Swaps in a minibinder against a Pantoea FidL-like membrane protein

The target was a FidL-like membrane protein from Pantoea, or possibly one domain of it.

Target sequence: MMHKRVWLLGITFFIALAPWIVERVYTLSVISYPYHCESRFGFKYISATGEAAVASEGSMQLTYYQSGNGVGTYVGHLFHLDGQGKVLKKQSIHRAMEFSYQLLPGMLKSTTLTSSRIQGDEISDADAEKYVYPGFKVGHTSFGMIVKINRGGYAAGSSQFPRAMCSTLDK

Starting binder: DPTYYVQLDDKISVDIYYPPYEGIEVSEEWKEELLGYKEELKKAKSDEERQEIWRKVYRLFDDYGLKVDFYPTIIEDN

The predicted pose of the binder on its target:
């Protein structure tokens, strides 16, 4: 009789803990490899008079760690154009950043932790922040849309348009 | 080579670049569907509507295993 009551208390205790144990096992099992993304990344800014333009074009490589931190590198060029589209000046861009991120419903919140020039970079910090990616400014916080698709890829960008589309398929 | 152009408002447009994978032939229905989304983007009145349409555009390319690049052009304010 007392033996059965001790067993019943033990079983009840394990049942009461089961939701926590399941949640812990589930949380540990969703620890995944770093998510890697490479996308082309660029903008063209035309002056209000149409007499000048500045364009960036390059490749952004991003790595998102399960910890909620990530790293990014950008390699590309900045073009200064006249009103007819003639290239007046071409500068190399080579920039790196570290960021923290948080996935929210339909949204990616990110904050830049570090930002640096890599050897070969020819642009100012102001030009990188304005014409390439605002996230090259330390402390910059942004909210981008994130859209999950069938194959585990996603699109990210401003509220009006995507800037980057990444696929988890490396084929 | 194929570039599609979408005007989102009077100051923002987006060029859509996709290099087709070799050996992949897209149907005329696929091309018509893409053009339909271009028209929907012009008519969209909110960012939520645009986001849903962009999801459909991405899925349309992803179903064929096609990568797509977006190159926004922005006219600065004075």
């Amino acid at each position: 009789m007392m033996h059965k009551r001790v067993w019943l208390l033990g079983i009840t205790f394990f049942i009461a803990l089961a939701p926590w144990i399941v949640e812990r096992v589930y949380t540990l099992s969703v620890i995944s490899y770093p998510y890697h993304c490479e996308s082309r990344f660029g903008f063209k800014y035309i002056s209000a008079t149409g007499e000048a333009a500045v364009a960036s074009e390059g490749s952004m490589q991003l790595t998102y760690y399960q910890s909620g931190n990530g790293v990014g590198t950008y390699v590309g060029h900045l073009f200064h154009l006249d009103g007819q589209g003639k290239v007046l000046k071409k500068q190399s861009i080579h920039r790196a950043m570290e960021f923290s991120y948080q996935l929210l419903p339909g949204m990616l919140k990110s904050t830049t932790l570090t930002s640096s020039r890599i050897q070969g970079d020819e642009i100012s910090d102001a030009d990188a922040e304005k014409y390439v990616y605002p996230g090259f400014k330390v402390g910059h916080t942004s909210f981008g849309m994130i859209v999950k698709i069938n194959r585990g890829g996603y699109a990210a960008g401003s509220s009006q348009f995507p800037r980057a589309m990444c696929s988890t398929l490396d084929k | 080579d194929p570039t599609y152009y979408v005007q989102l408002d009077d100051k923002i447009s987006v060029d859509i670049y996709y290099p087709p994978y070799e050996g992949i032939e897209v149907s005329e229905e696929w091309k018509e569907e893409l053009l339909g989304y271009k028209e929907e983007l012009k008519k969209a009145k909110s960012d939520e509507e645009r986001q849903e349409i962009w999801r459909k555009v991405y899925r349309l390319f992803d179903d064929y295993g096609l990568k797509v690049d977006f190159y926004p052009t922005i006219i600065e304010d004075n």

All structures here were predicted, and the verdicts on binding were computed from their interfaces rather than measured.

The first candidate carried the binder swaps R59->V/D63->S/E76->R. R59 had no regular partner and D63 only grazed target N150, while E76 lay against target Y45, paired its backbone with I46 and formed a salt bridge with K130. By the model, it was less likely to bind than the start, which remained the parent. No reliable pose emerged, though putting a positive charge beside target K130 was a plausible cause.

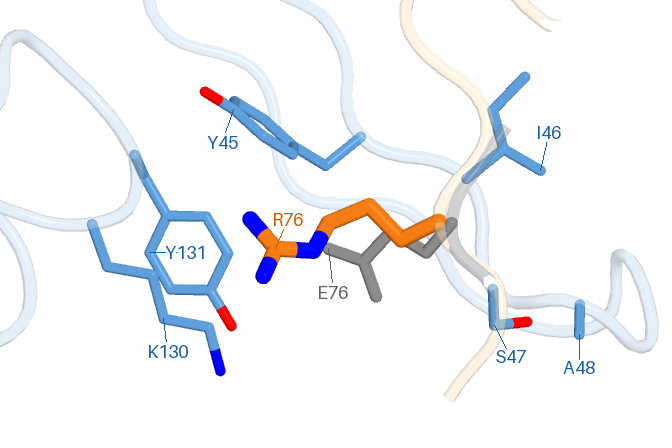
E76->R near target Y45, I46 and K130, with the old side chain in gray, the new one in orange and target residues in blue. In every panel, a dashed line is a polar contact in that particular model; the text follows the consensus of the predictions, so the two can differ.

Next came Y17->R/Y18->V/Y58->F. Of these tyrosines, only Y58 on the second helix reached the target, brushing I149 and M165. The model rated this candidate more likely to bind, and it became the parent. R17 formed a salt bridge with target E57, F58 settled against target V147, A155 and P162, and V18 stayed clear. Both the charge pairing and the removal of a hydroxyl from a nonpolar patch could have helped.

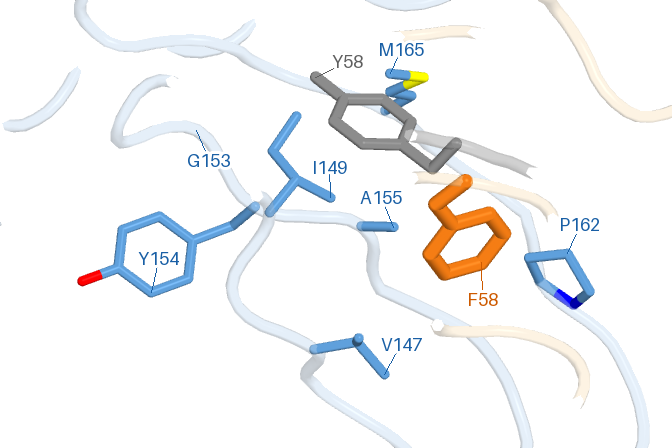
Y58->F with target V147, I149, A155, P162 and M165.

R50->A/E76->I replaced an arginine resting on target Q160 and the glutamate paired with target K130. Predicted binding became far less likely, and the parent stayed. I76 still met target Y45 and made backbone hydrogen bonds with I46 and A48, but the salt bridge was gone, and A50 hardly reached Q160. The added backbone pairing apparently could not make up for what the charged side chains had supplied.

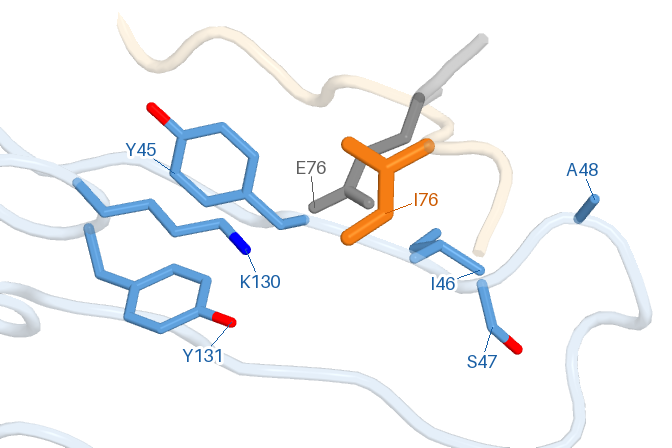
E76->I with target Y45, I46, A48 and K130.

In R17->K/Q51->I/I74->W, the old R17 paired with target E57, Q51 touched target M145, and I74 on the third strand lay against target F43 and Y45. This candidate was less likely to bind, by the model, and was dropped. W74 kept its backbone bonds to target K44 and I46 and reached F161, and I51 added target S159. However, neither K17 nor binder Y71 held target E57. Losing the salt bridge may have outweighed the extra packing, or tryptophan may have been too bulky.

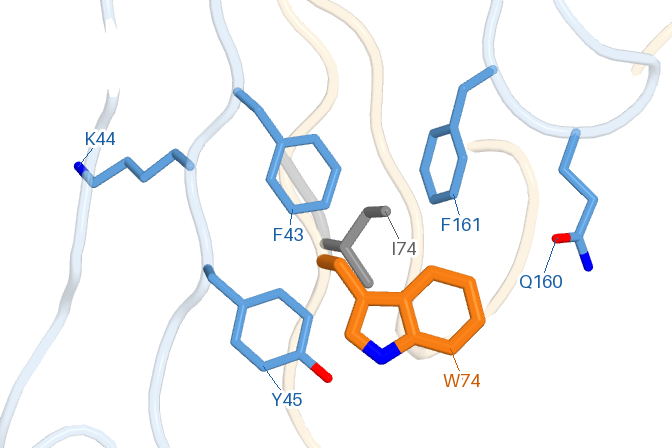
I74->W with target F43, Y45 and F161.

The next set was Q51->T/D62->I/I75->Q. Q51 sat on target M145, D62 touched target I149 and formed a salt bridge and hydrogen bond with R151, and I75 skimmed target I46 and S47. The model judged binding far less likely, so the parent stood. T51 gained a hydrogen bond to the target backbone at S159, Q75 did so at S47 and A48, and I62 lay against target V147, K148, I149 and M165. Losing the polar bonds of D62 may have hurt, but the contacts did not explain so large a fall.

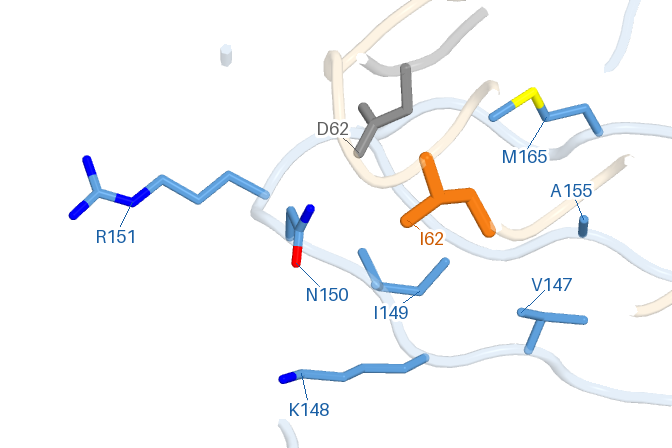
D62->I with target V147, K148, I149, R151 and M165.

R59->K/F70->K/E76->Q altered a residue grazing target K148 and N150, the ring resting on target P162, and the partner of target K130. It came out far less likely to bind in the model and was discarded. With no dependable pose, the reason could only be guessed: lysine brought charge to a nonpolar site, and glutamine could not form the salt bridge.

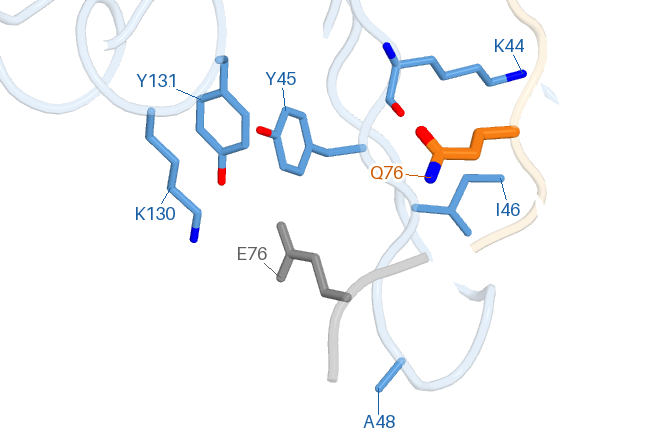
E76->Q, laid onto the parent's pose, with target Y45, I46 and K130.

Before Q51->V/D63->Y/K67->F, Q51 touched target M145, D63 brushed target N150, and K67 hydrogen-bonded to the backbone of target E38. The predicted chance of binding stayed about level, and the parent was kept. F67 spread over target I149, M165, C166 and S167, V51 touched target M145 and S159, and Y63 found no partner. The wider nonpolar contact brought no net benefit, perhaps because polar contacts, including binder D47's hydrogen bond to target S159, were lost.

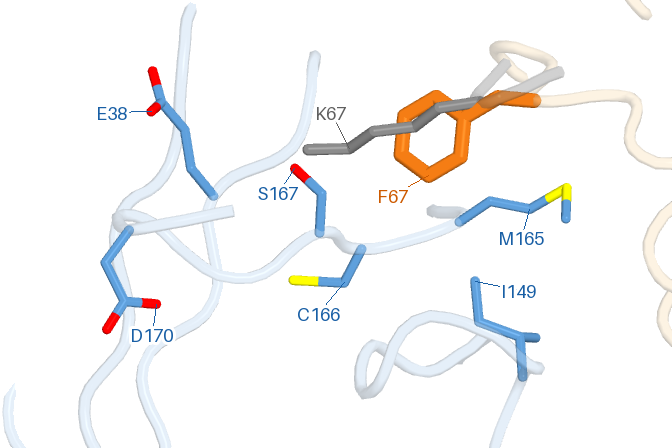
K67->F with target E38, I149, M165, C166 and S167.

K56->D/Y71->F changed a lysine outside the interface and a tyrosine lying on target G42 and E57. The model saw little difference, and neither swap was carried forward. D56 stayed free of the target, while F71 kept G42 but lost E57. This suggested that the tyrosine's hydroxyl was dispensable.

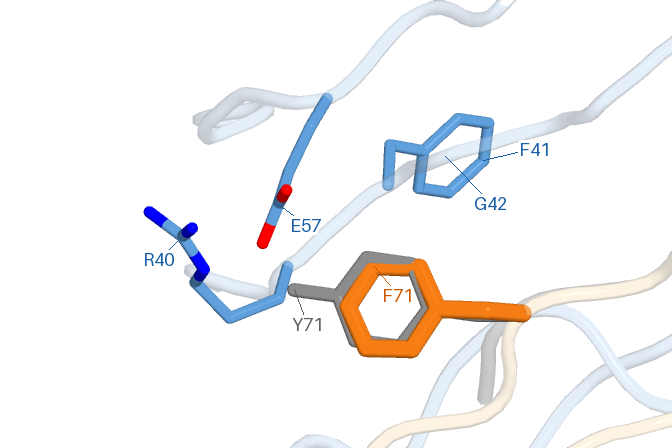
Y71->F with target R40, F41, G42 and E57.

R17->Y/D47->L/N78->R replaced the arginine paired with target E57, an aspartate hydrogen-bonded to target S159, and a terminal residue grazing target A48. Binding was less likely, by the model, so the parent remained. L47 and R78 rested on S159 and A48 respectively, but the hydrogen bond was gone and Y17 had no lasting contact. As with lysine at position 17, losing the salt bridge was a reasonable suspect.

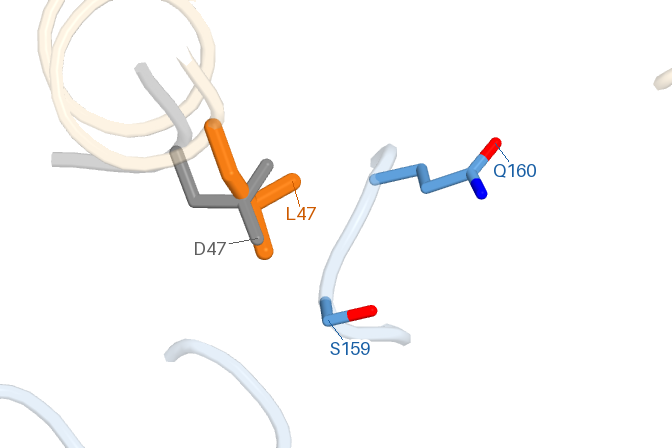
D47->L with target S159 and Q160.

In I16->L/P72->I, I16 had no target partner, while P72 touched target F43, F161 and R163 and paired its backbone with K44. This candidate was more likely to bind, by the model, and took over as parent. L16 remained outside the interface. I72 kept F43, F161 and K44, and both it and binder F70 now made backbone hydrogen bonds with target G42. Proline has no backbone NH to donate, so replacing it probably let the strand pairing extend, although binder L8 and V14 lost touch with target F161.

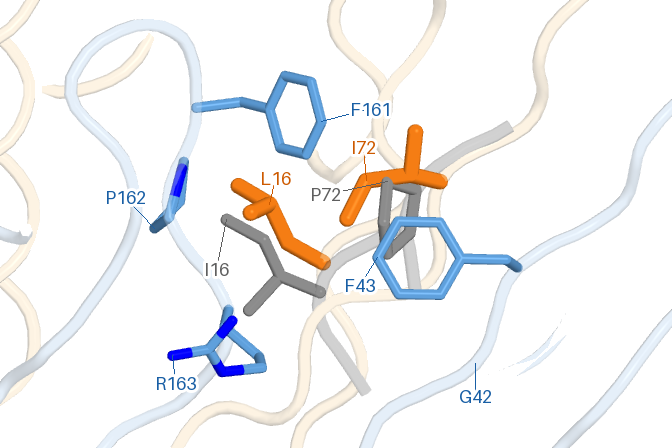
P72->I and I16->L with target G42, F43, F161 and R163.

E32->K/K42->R involved residues on the binder's first helix, neither in regular contact with the target. The model found binding about equally likely, and the parent was unchanged. The new side chains did not engage the target either, which probably explained why even a charge reversal mattered little.

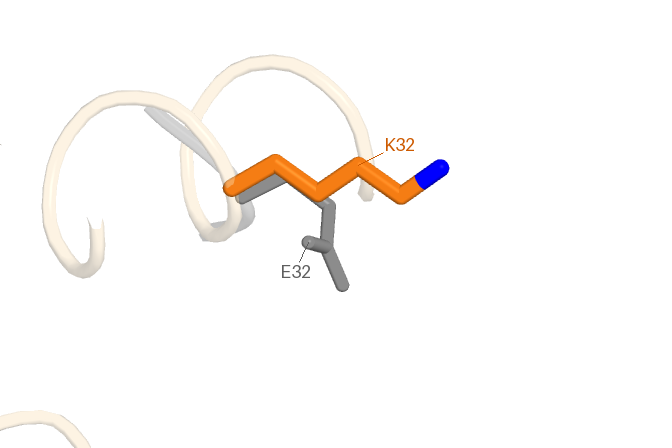
E32->K, with no target residue close enough to draw.

E25->D/K38->L/I72->T combined two positions away from the interface with the isoleucine on target F43 and F161. The modelled likelihood of binding rose, making this the new parent. T72 retained that packing and the backbone bonds to target G42 and K44, while D25 and L38 stayed off the target. Threonine is small and beta-branched and may have suited the strand, or the distant swaps may have steadied the fold. The contacts did not settle it.

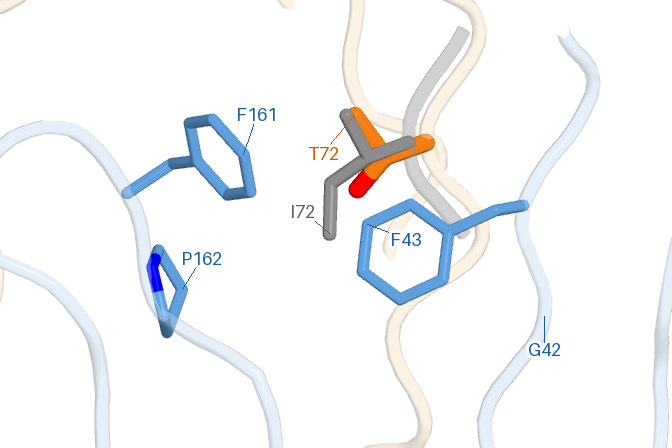
I72->T with target G42, F43, F161 and P162.

For F58->M/D62->S, the old ring lay on target M145, A155 and P162, and D62 touched target I149 and hydrogen-bonded to the backbone of N150. By the model, the candidate was about as likely to bind as the parent, which was retained. M58 met target V147 and A155, and S62 only skimmed the surface. The patch seemed to accept another sizeable nonpolar residue, and aspartate at 62 did not appear essential.

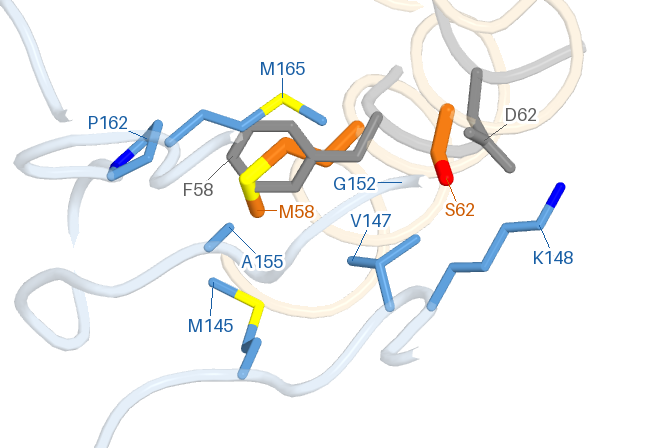
F58->M and D62->S with target M145, V147, K148, A155 and P162.

F70->M/Y71->M/T73->L reworked the third strand, where F70 touched target P162 and A164, Y71 touched target F41 and G42, and T73 touched target K44 and I46. The model put it far below the parent in likelihood of binding, and it was set aside. M70 shifted to target F161 and R163 and added backbone pairing with R40, M71 lay on target G42 and F43, and L73 nearly lost its partners. Binder I12, D47 and W54 also lost contacts, so the swaps together may have unsettled the wider interface.

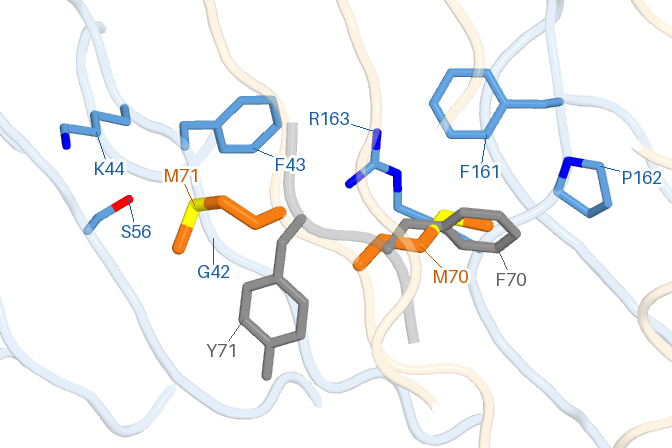
F70->M and Y71->M with target G42, F43, F161, P162 and R163.

F70->E/Y71->K/E76->W replaced the same two rings, on target P162 and A164 and on F41 and G42, along with the partner of target K130. Binding was far less likely in the prediction, and the parent stayed. The model could not place the binder with confidence. Charges at packing positions and the missing salt bridge were both plausible causes.

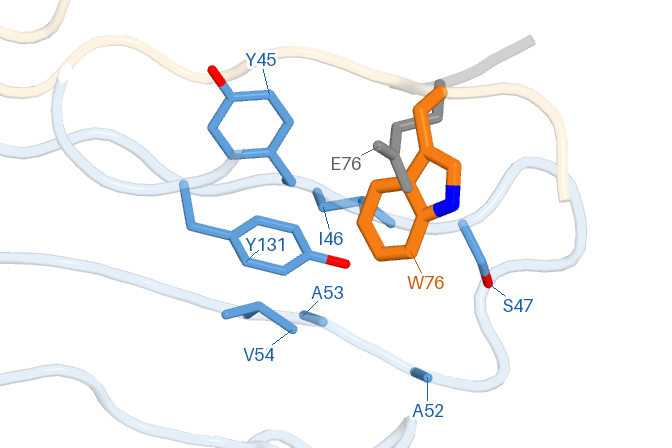
E76->W with target Y45, I46, V54 and Y131.

In R59->H/G65->N/F70->L, R59 had grazed target V147, G65 had no partner, and F70 had covered target P162 and A164. The modelled chance of binding hardly moved, so the swaps were not kept. H59 rested on target V147 and K148, and N65 brushed target R151. L70 preserved the ring's contacts and its backbone bond to target G42 while adding R163, suggesting that leucine could do the same job.

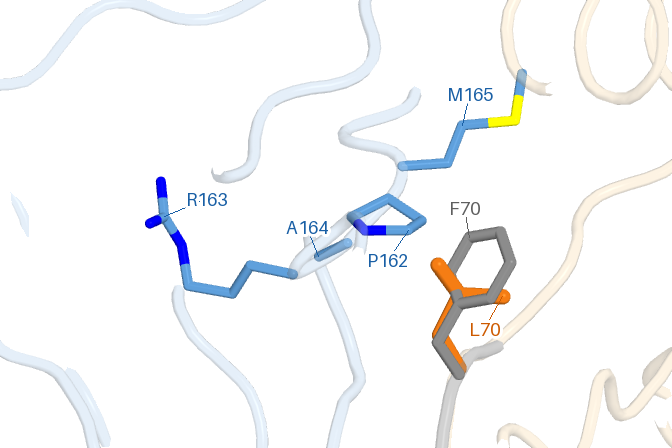
F70->L with target P162, R163, A164 and M165.

L66->R/F70->L paired that replacement of the ring on target P162 and A164 with a swap at a loop residue just reaching target M165. This too was about as likely to bind, by the model, and the parent held. R66 remained marginal and L70 packed as before, further evidence that position 70 did not require an aromatic ring.

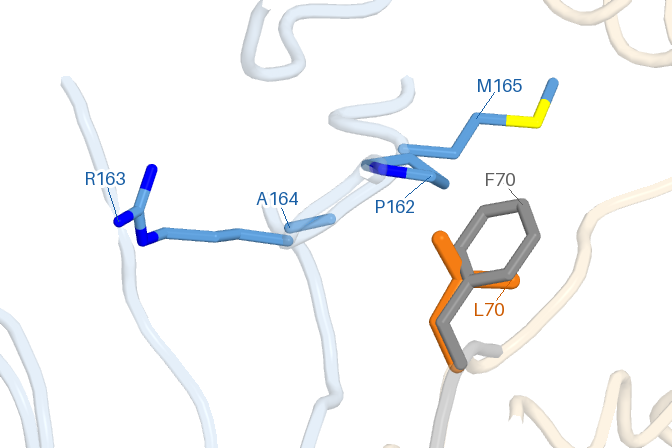
F70->L beside the target stretch from P162 to M165.

D47->E/R50->A/T72->L changed residues that respectively touched target S159, grazed Q160, and lay on F43 and F161. The model rated it less likely to bind, and it was not adopted. E47 gained a hydrogen bond to S159, A50 lost contact, and L72 kept the threonine's packing partners and backbone bonds. Leucine favors strands less than threonine does, and R50->A had appeared in an earlier setback, but the contacts singled out no cause.

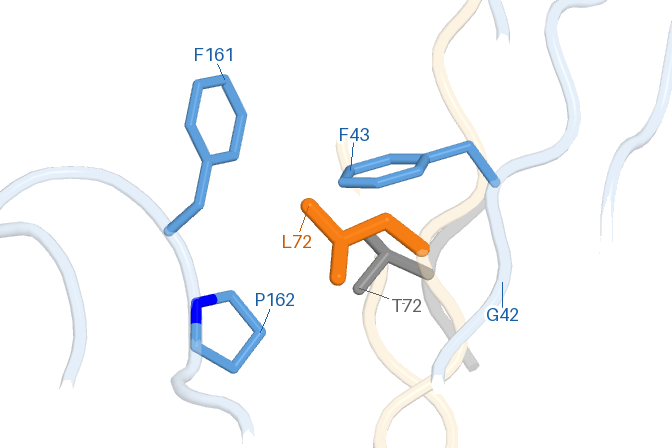
T72->L with target G42, F43, F161 and P162.

The best design overall was the parent produced by E25->D/K38->L/I72->T. Relative to the start it carried I16->L/Y17->R/Y18->V/E25->D/K38->L/Y58->F/P72->T. By the model it was far more likely to bind than the start, and its interface was predicted with confidence.

Final binder: DPTYYVQLDDKISVDLRVPPYEGIDVSEEWKEELLGYLEELKKAKSDEERQEIWRKVFRLFDDYGLKVDFYTTIIEDN

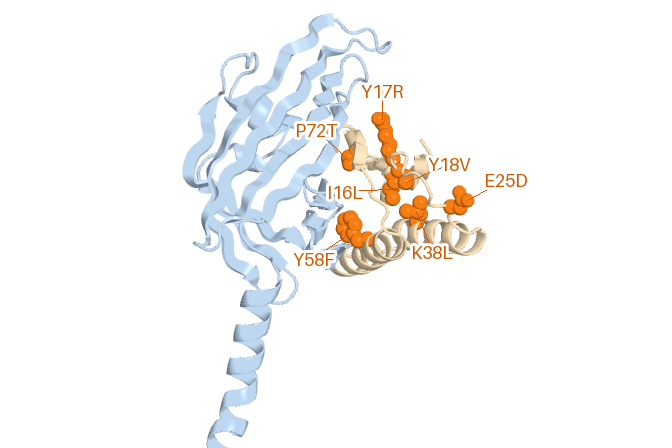
The whole final complex, with the target in pale blue, the binder in pale orange and side chains that differ from the start as orange spheres.

The predictions favored a binder whose residues 70 to 76 paired backbone to backbone with target G42, K44 and I46. Along that stretch they favored phenylalanine or leucine at 70 against target P162 and A164, an aromatic ring at 71, and threonine or isoleucine rather than proline at 72. The best design also kept the beta-branched T73 and I74. Beside the strand, the second helix covered the target's nonpolar patch around M145, A155 and P162, using W54, which was never varied, and phenylalanine or methionine at 58.

They also favored glutamate at binder position 76 for target K130 and arginine at 17 for target E57. Every candidate that gave up either fared worse, although other swaps always came along, so their individual importance remained an inference. The predictions argued against losing those charges, putting charge at 70 or 71, or replacing 70, 71 and 73 together with methionines and leucine. Extra bulk at 67 or 74 touched more of the target, but the candidates carrying it were no more likely to bind in the model.